# Mutations in a minibinder against ribosomal protein bS6

The target is small ribosomal subunit protein bS6 from Parabacteroides distasonis.

Target sequence: MNNYETVFILTPVLSDAQMKEAVEKFTNLLKAQGAEIVNEENWGLRKLAYPIDKKTTGFYQLVEFKADPSVIATLELNFRRDERVIRFLTFRQDKYAAEYAAKRRNLKSSKETVKENN

Starting binder sequence: GEEENLSEEDKKLLKEAIEAAKEALKNSPENPGEVIISAMFAAVRAKDLEKAKLIYKLAIKEVYKEDPEEAAFLIKIGLKVIEEYYKLRQ

This is the structural model for those sequences.
Amino acid sequence: MNNYETVFILTPVLSDAQMKEAVEKFTNLLKAQGAEIVNEENWGLRKLAYPIDKKTTGFYQLVEFKADPSVIATLELNFRRDERVIRFLTFRQDKYAAEYAAKRRNLKSSKETVKENN
Amino acid sequence: GEEENLSEEDKKLLKEAIEAAKEALKNSPENPGEVIISAMFAAVRAKDLEKAKLIYKLAIKEVYKEDPEEAAFLIKIGLKVIEEYYKLRQ
């Protein structure tokens, strides 16, 4: 089993309840495929780097999970078939997660000091 | 250099990656993962892995031009993630 991260963007024309239902669909899909959900982060409504289907914002959801590599194809097929999902990005995060967490800790400490002294 | 030879489409993706990274940095200054991911959404629209890596690298260098050590770290991490993204599609 490998560690994965997926970030998907839902259309902004969903209610909070509809957004929650969509997120649950994909986390339940992952669990049904044998994945272990490690973390879920709702990044909320954000500006898109570029318009998608005339939309300039979208709901961002991050899910960290452990799964067999075969699960990724099933997940992404379901993303492509769901009209509520306007974009997604899935990647393996083993070494990325370790280096990222270490840099995050150092960055937070150093940035706080520099910002306060300006 | 290699930056001057970008197509107009790639230059547009680069501009989008820069804007996305700047927005992420403004919203979450202590979370480099959000900066990496936001720049990547634009960069991976490039036609191939090498273009995506170049666009991402240039975007991070621009956003962190006053902090080259941070830029180097975020480039290193993001290039690994971009490689994994394209590997899943091969």
């Amino acid at each position: 089993m490998n560690n994965y991260e997926t970030v998907f963007i839902l259309t902004p024309v969903l209610s909070d309840a509809q957004m929650k239902e969509a997120v649950e669909k994909f986390t339940n899909l992952l669990k049904a495929q044998g994945a272990e959900i490690v973390n879920e982060e709702n990044w909320g409504l954000r500006k898109l780097a570029y318009p998608i289907d005339k939309k300039t914002t979208g709901f961002y959801q991050l899910v960290e999970f452990k799964a067999d590599p075969s699960v990724i194809a099933t997940l992404e097929l379901n993303f492509r078939r769901d009209e509520r999902v306007i974009r997604f990005l899935t990647f393996r995060q083993d070494k990325y997660a370790a280096e990222y967490a270490a840099k995050r800790r150092n960055l937070k400490s150093s940035k706080e000091t520099v910002k306060e002294n300006n | 250099g290699e930056e001057e030879n970008l197509s107009e489409e790639d230059k547009k993706l680069l501009k989008e990656a820069i804007e996305a990274a700047k927005e992420a940095l403004k919203n979450s200054p202590e979370n480099p993962g959000e900066v990496i991911i936001s720049a990547m959404f634009a960069a991976v629209r490039a036609k191939d892995l090498e273009k995506a890596k170049l666009i991402y690298k240039l975007a991070i260098k621009e956003v962190y031009k006053e902090d080259p050590e941070e830029a180097a770290f975020l480039i290193k991490i993001g290039l690994k993630v971009i490689e994994e993204y394209y590997k899943l599609r091969q």

All structures and binding outcomes here are computed predictions, with no measurements behind them.

## Helices 2 and 4 against the target's strands

M40->N/V81->R is worth a look, because it impairs predicted binding relative to the starting design. Binder M40 originally rests on target L89 and F91, and binder V81 also meets F91. The candidate cannot be placed reliably. A poorer match to this hydrophobic patch is plausible, but neither mutation can be blamed individually.

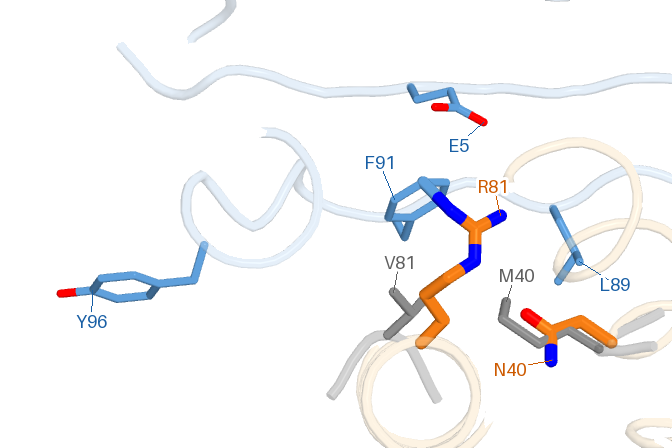
M40->N/V81->R near target E5, L89, F91 and Y96, with old side chains in gray, new ones in orange and target residues in blue. Throughout, dashed lines are the polar contacts of just the one model drawn; the discussion ignores those that don't recur across predictions.

In silico, the V44->A/L88->F candidate's affinity declines sharply relative to the starting design. Before mutation, binder V44 grazes target R87 and L89, while binder L88 lies against target T90 and F91. No dependable binding mode emerges, so a cavity left by alanine and crowding by phenylalanine both remain conjecture.

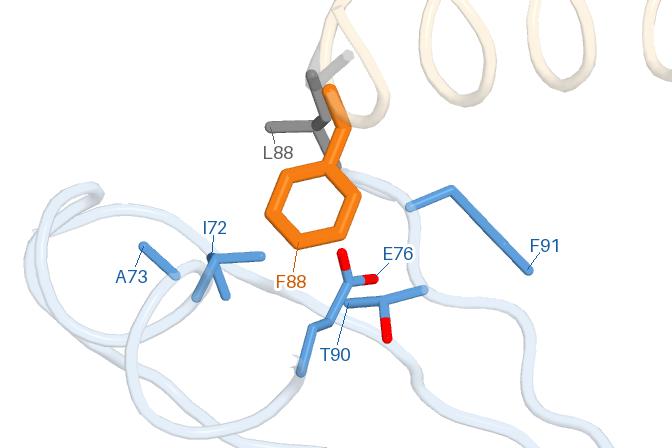
L88->F superimposed on the earlier design's pose, near target I72, E76, T90 and F91.

With E30->D/S38->Q, predicted binding goes up substantially, and both mutations are carried forward. Binder loop residue 30 gives up a marginal contact with target R104. In helix 2, where S38 has no stable partner, Q38 lies against target Y60 and hydrogen-bonds to it. Glutamine's longer reach is a likely explanation, although the mutations are not tested separately.

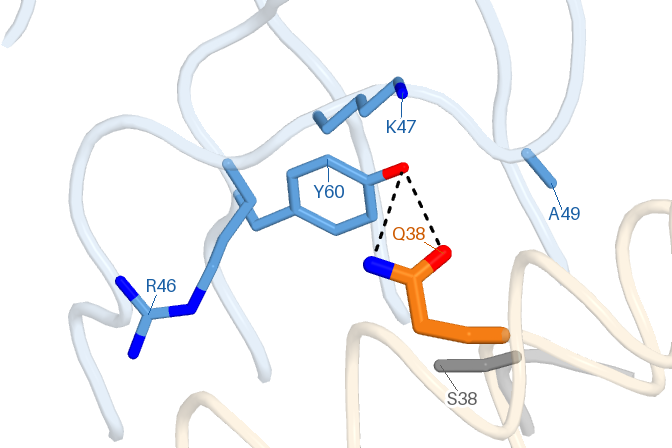
S38->Q beside target R46, K47, A49 and Y60.

K80->I merits attention, because it greatly weakens predicted binding compared with the best design so far. Binder K80 contacts target D94; isoleucine keeps that contact and adds target Y96. The extra packing may not make up for losing a positive charge beside an aspartate, and K80 is retained.

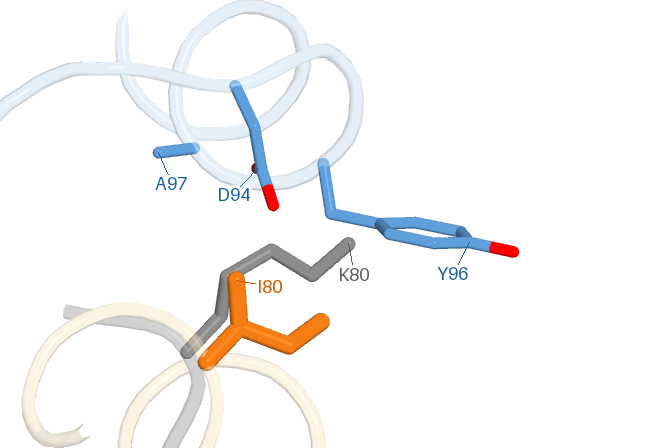
K80->I near target D94, Y96 and A97.

## Around target W43 and the A49–Y50 loop

The E34->K candidate's computed affinity falls far below that of the best design so far. Binder E34 leans on target W43 and R46 and forms a salt bridge with the arginine. The lysine variant has no trustworthy pose, but replacing attraction to R46 with repulsion is a reasonable explanation.

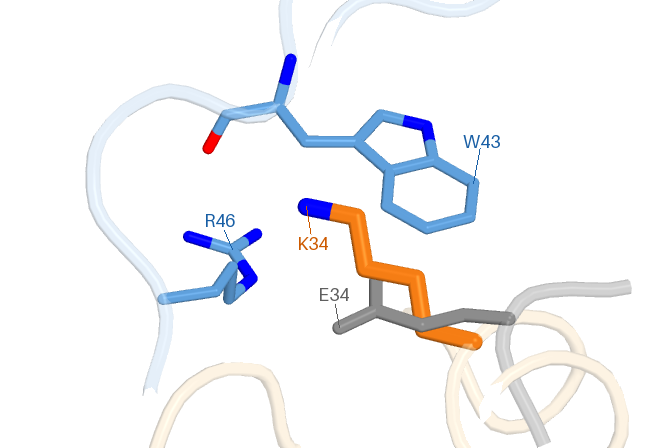
E34->K superimposed on the earlier design's pose, beside target W43 and R46.

When G33->K is made, predicted binding goes up, and this candidate becomes the best design so far. Glycine makes no lasting contact, whereas binder K33 runs along target E5, W43, L62 and Y100 and forms salt bridges with target E41 and E64. In this background, lysine appears to suit a site that combines nonpolar surface with acidic groups.

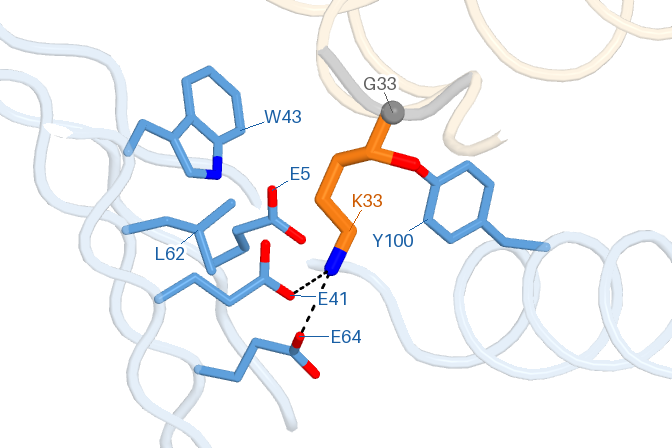
G33->K among target E5, E41, W43, L62, E64 and Y100.

E16->T deserves a look, because it impairs modelled binding. Either side chain at this helix 1 position only brushes target A49 and Y50, so local contacts do not explain the result. Elsewhere, binder N27, P32 and I77 lose their packing against target R46, R104 and E99, respectively. E16 stays.

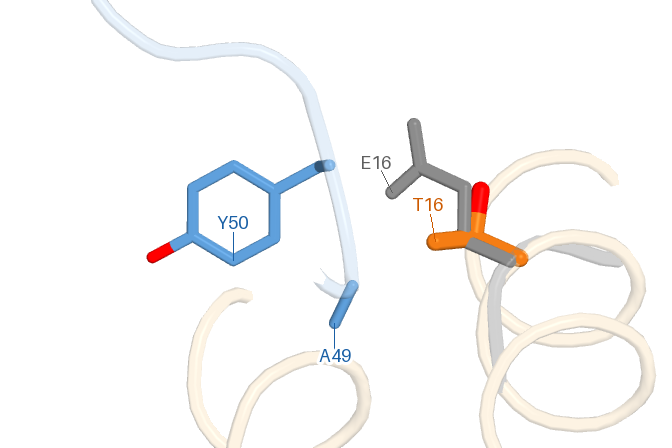
E16->T near target A49 and Y50.

In silico, the K33->L candidate's affinity drops steeply relative to the best design so far. Leucine keeps only the contact with target L62, giving up the salt bridges to target E41 and E64, and helix 4 contacts also shift. Beyond the missing charge, a branched hydrophobic group may itself be unfavorable beside these carboxylates.

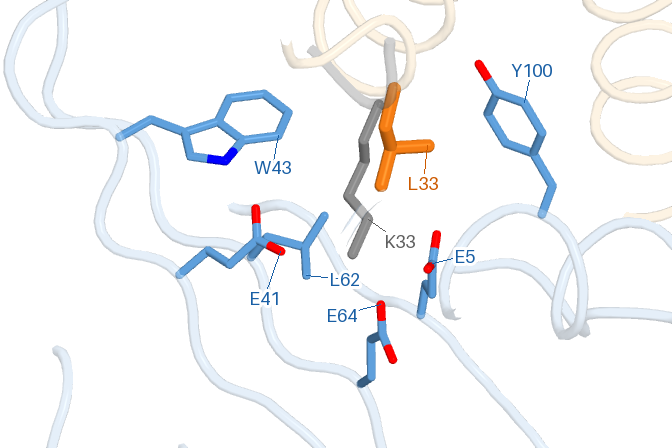
K33->L among target E41, W43, L62 and E64.

## Around target Y50, Y60 and L89

With R45->K/Y85->R, predicted binding goes down markedly. Binder position 45 still meets target Y50, and position 85 still meets target L89, but binder I77, E84 and L88 lose contact with target E99, R92 and T90, respectively. A charge beside the hydrophobic L89 could unsettle helix 4, though the effects of the paired mutations cannot be separated.

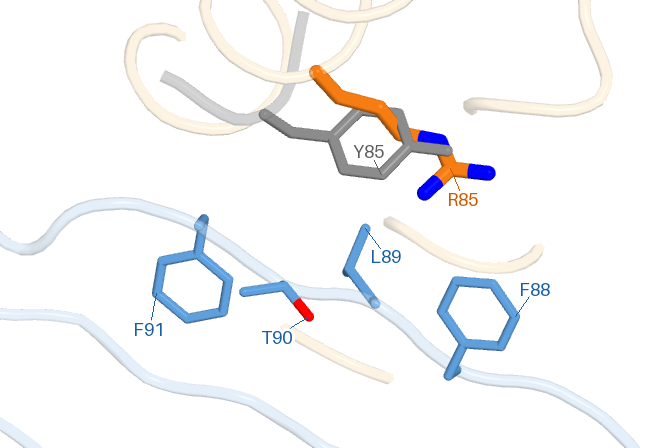
Y85->R beside target F88, L89, T90 and F91.

Q38->K is of interest, because it severely impairs predicted binding. In the best design so far, binder Q38 hydrogen-bonds to target Y60 and the backbone of target K47. The candidate's placement is uncertain, but the site probably prefers a neutral amide, which can both donate and accept hydrogen bonds, to a positive charge near target R46.

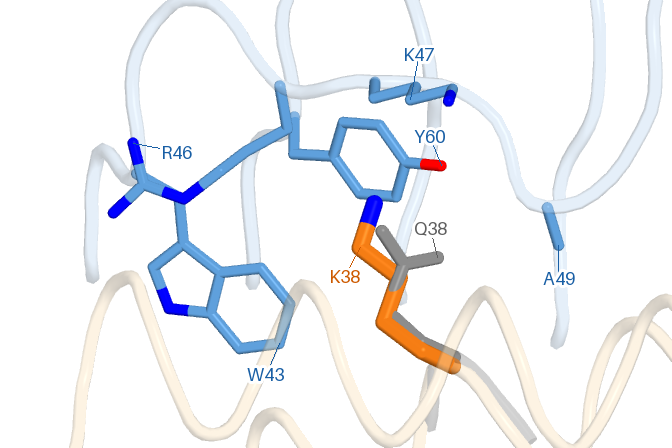
Q38->K superimposed on the earlier design's pose, near target R46, K47 and Y60.

The R45->L candidate's modelled affinity is much lower than that of the best design so far. Binder R45 lies against target Y50, whereas leucine finds no consistent partner. Binder L88 also loses its packing against target T90 and F91. Leucine may be too short to reach the tyrosine, with consequences across the interface.

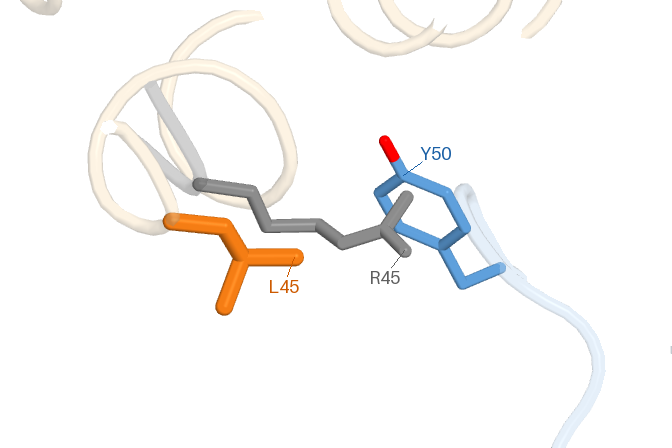
R45->L beside target Y50.

If A20->G is made, predicted binding goes down sharply. The methyl group of binder A20 sits against target A49, which glycine scarcely reaches, and binder Q38 loses its hydrogen bond to the target K47 backbone. Glycine probably both removes a close fit and makes helix 1 more flexible, and alanine is retained.

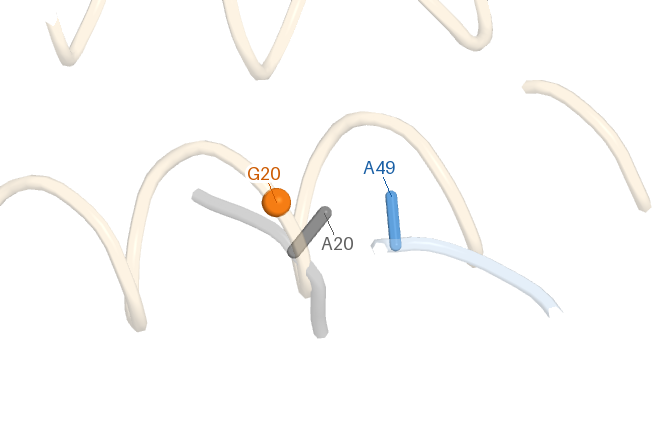
A20->G opposite target A49.

## Around target E5 and the helix bearing Y100

V81->K is worth examining, because it improves predicted binding, giving a new best design so far. Binder V81 contacts target F91 and Y96; lysine keeps F91 and forms a salt bridge with target E5. Its aliphatic stem seems to preserve packing while its tip reaches the acid. The earlier M40->N/V81->R result therefore does not indicate a general intolerance of positive charge here.

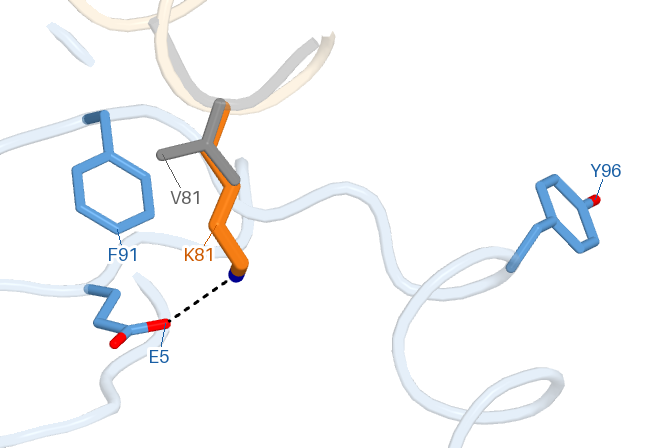
V81->K among target E5, F91 and Y96.

In silico, the P32->R candidate's affinity is on par with the best design so far. Neither proline nor arginine at this early position in binder helix 2 engages the target persistently, which is consistent with a neutral result. P32 is kept.

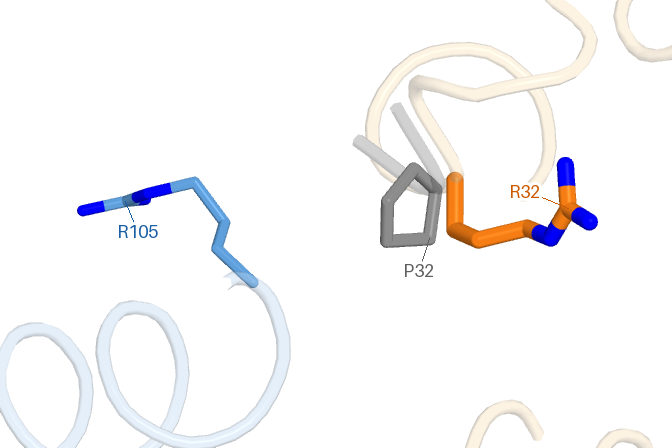
P32->R near target R105.

With the reversion K33->G, predicted binding stays about the same. Glycine only skims target W43, and the salt bridges to target E41 and E64 disappear, so the contacts do not account for the outcome. The benefit of binder K33 may depend on context, perhaps shrinking now that binder K81 supplies positive charge nearby. K33 remains in the design.

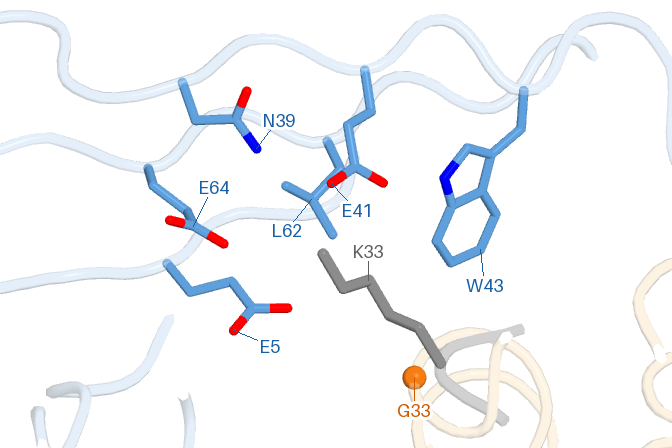
K33->G among target E5, E41, W43, L62 and E64.

F73->L is worth noting, because it leaves predicted binding essentially unmoved. Binder F73 rests on target Y100, and leucine holds that contact while adding target R104. An aromatic ring appears unnecessary here, but the mutation is not adopted.

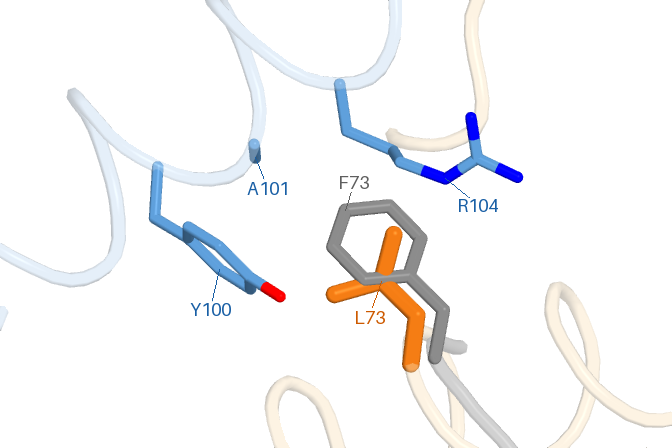
F73->L beside target Y100, A101 and R104.

## The edges of the interface

The A20->F/N27->E candidate's computed affinity declines relative to the best design so far. Binder F20 extends alanine's contact with target A49 to L48 and Y50, and binder E27 turns a glancing contact with target R46 into a salt bridge. However, binder Q38 loses its hydrogen bond to the target K47 backbone. The bulky ring may disturb that region, although neither mutation is tested alone.

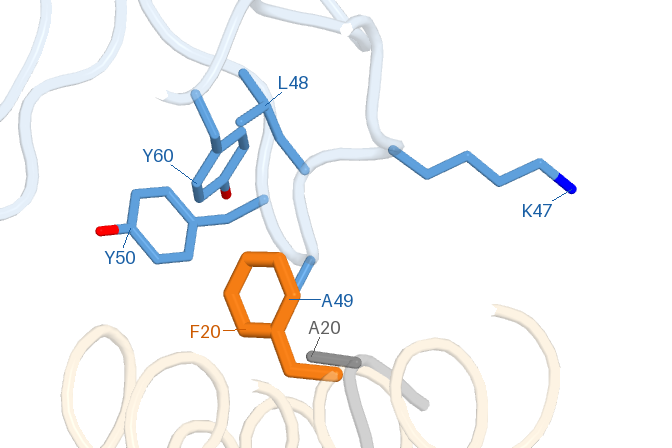
A20->F near target K47, L48, A49, Y50 and Y60.

If E69->R is made, predicted binding stays roughly where it is. Neither side chain at this binder helix 4 position keeps a contact with the target, which probably explains why charge reversal matters little. E69 is retained.

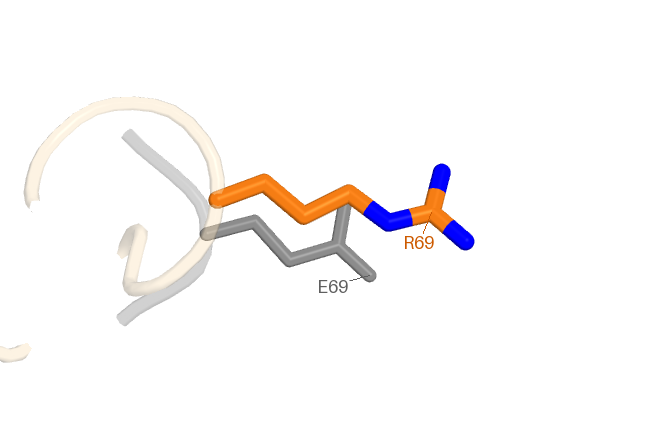
E69->R, with no target residue close enough to be drawn.

## The interface as a whole

The best design overall carries E30->D/G33->K/S38->Q/V81->K. Its interface is modelled with confidence, and it is predicted to bind far better than the starting design.

Final binder sequence: GEEENLSEEDKKLLKEAIEAAKEALKNSPDNPKEVIIQAMFAAVRAKDLEKAKLIYKLAIKEVYKEDPEEAAFLIKIGLKKIEEYYKLRQ

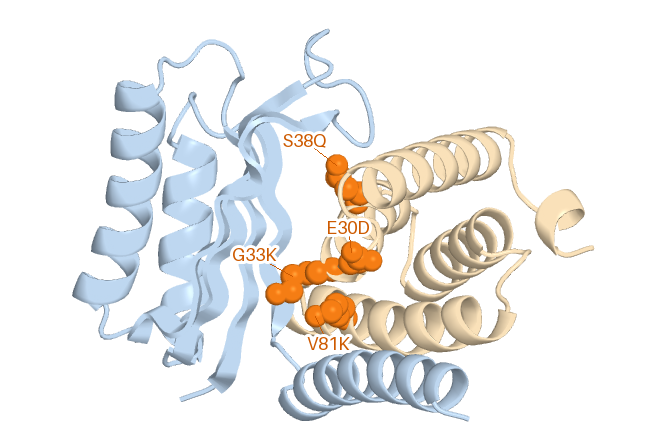
The final complex, with the target in pale blue, the binder in pale orange and side chains that differ from the start as orange spheres.

The predictions favor a hydrophobic center laid across the target's strands. Binder I37, M40 and F41 cover target V7, I9, W43, L89 and F91, while binder Y85 and L88 extend the packing along target L89 to F91. Support for these positions comes from the modelled contacts and some paired mutations, as none is changed alone.

Around that center, the predictions favor matched polar groups on the binder: an acid at 34 for target R46, glutamine at 38 for target Y60 and the K47 backbone, and lysine at 81 for target F91 and E5. They also favor retaining binder K80 near target D94, binder R45 against target Y50, and a small alanine at binder position 20 against target A49. Lysine at binder position 33 helps before K81 is present but appears dispensable afterward, and binder positions 32, 69 and 73 tolerate the substitutions tried.

The binder changes predicted to be costly are lysine at 34 or 38, branched hydrophobic residues at 33, 45 or 80, glycine at 20 and threonine at 16. Added contacts do not by themselves improve predicted binding, particularly when existing polar interactions are lost along the way.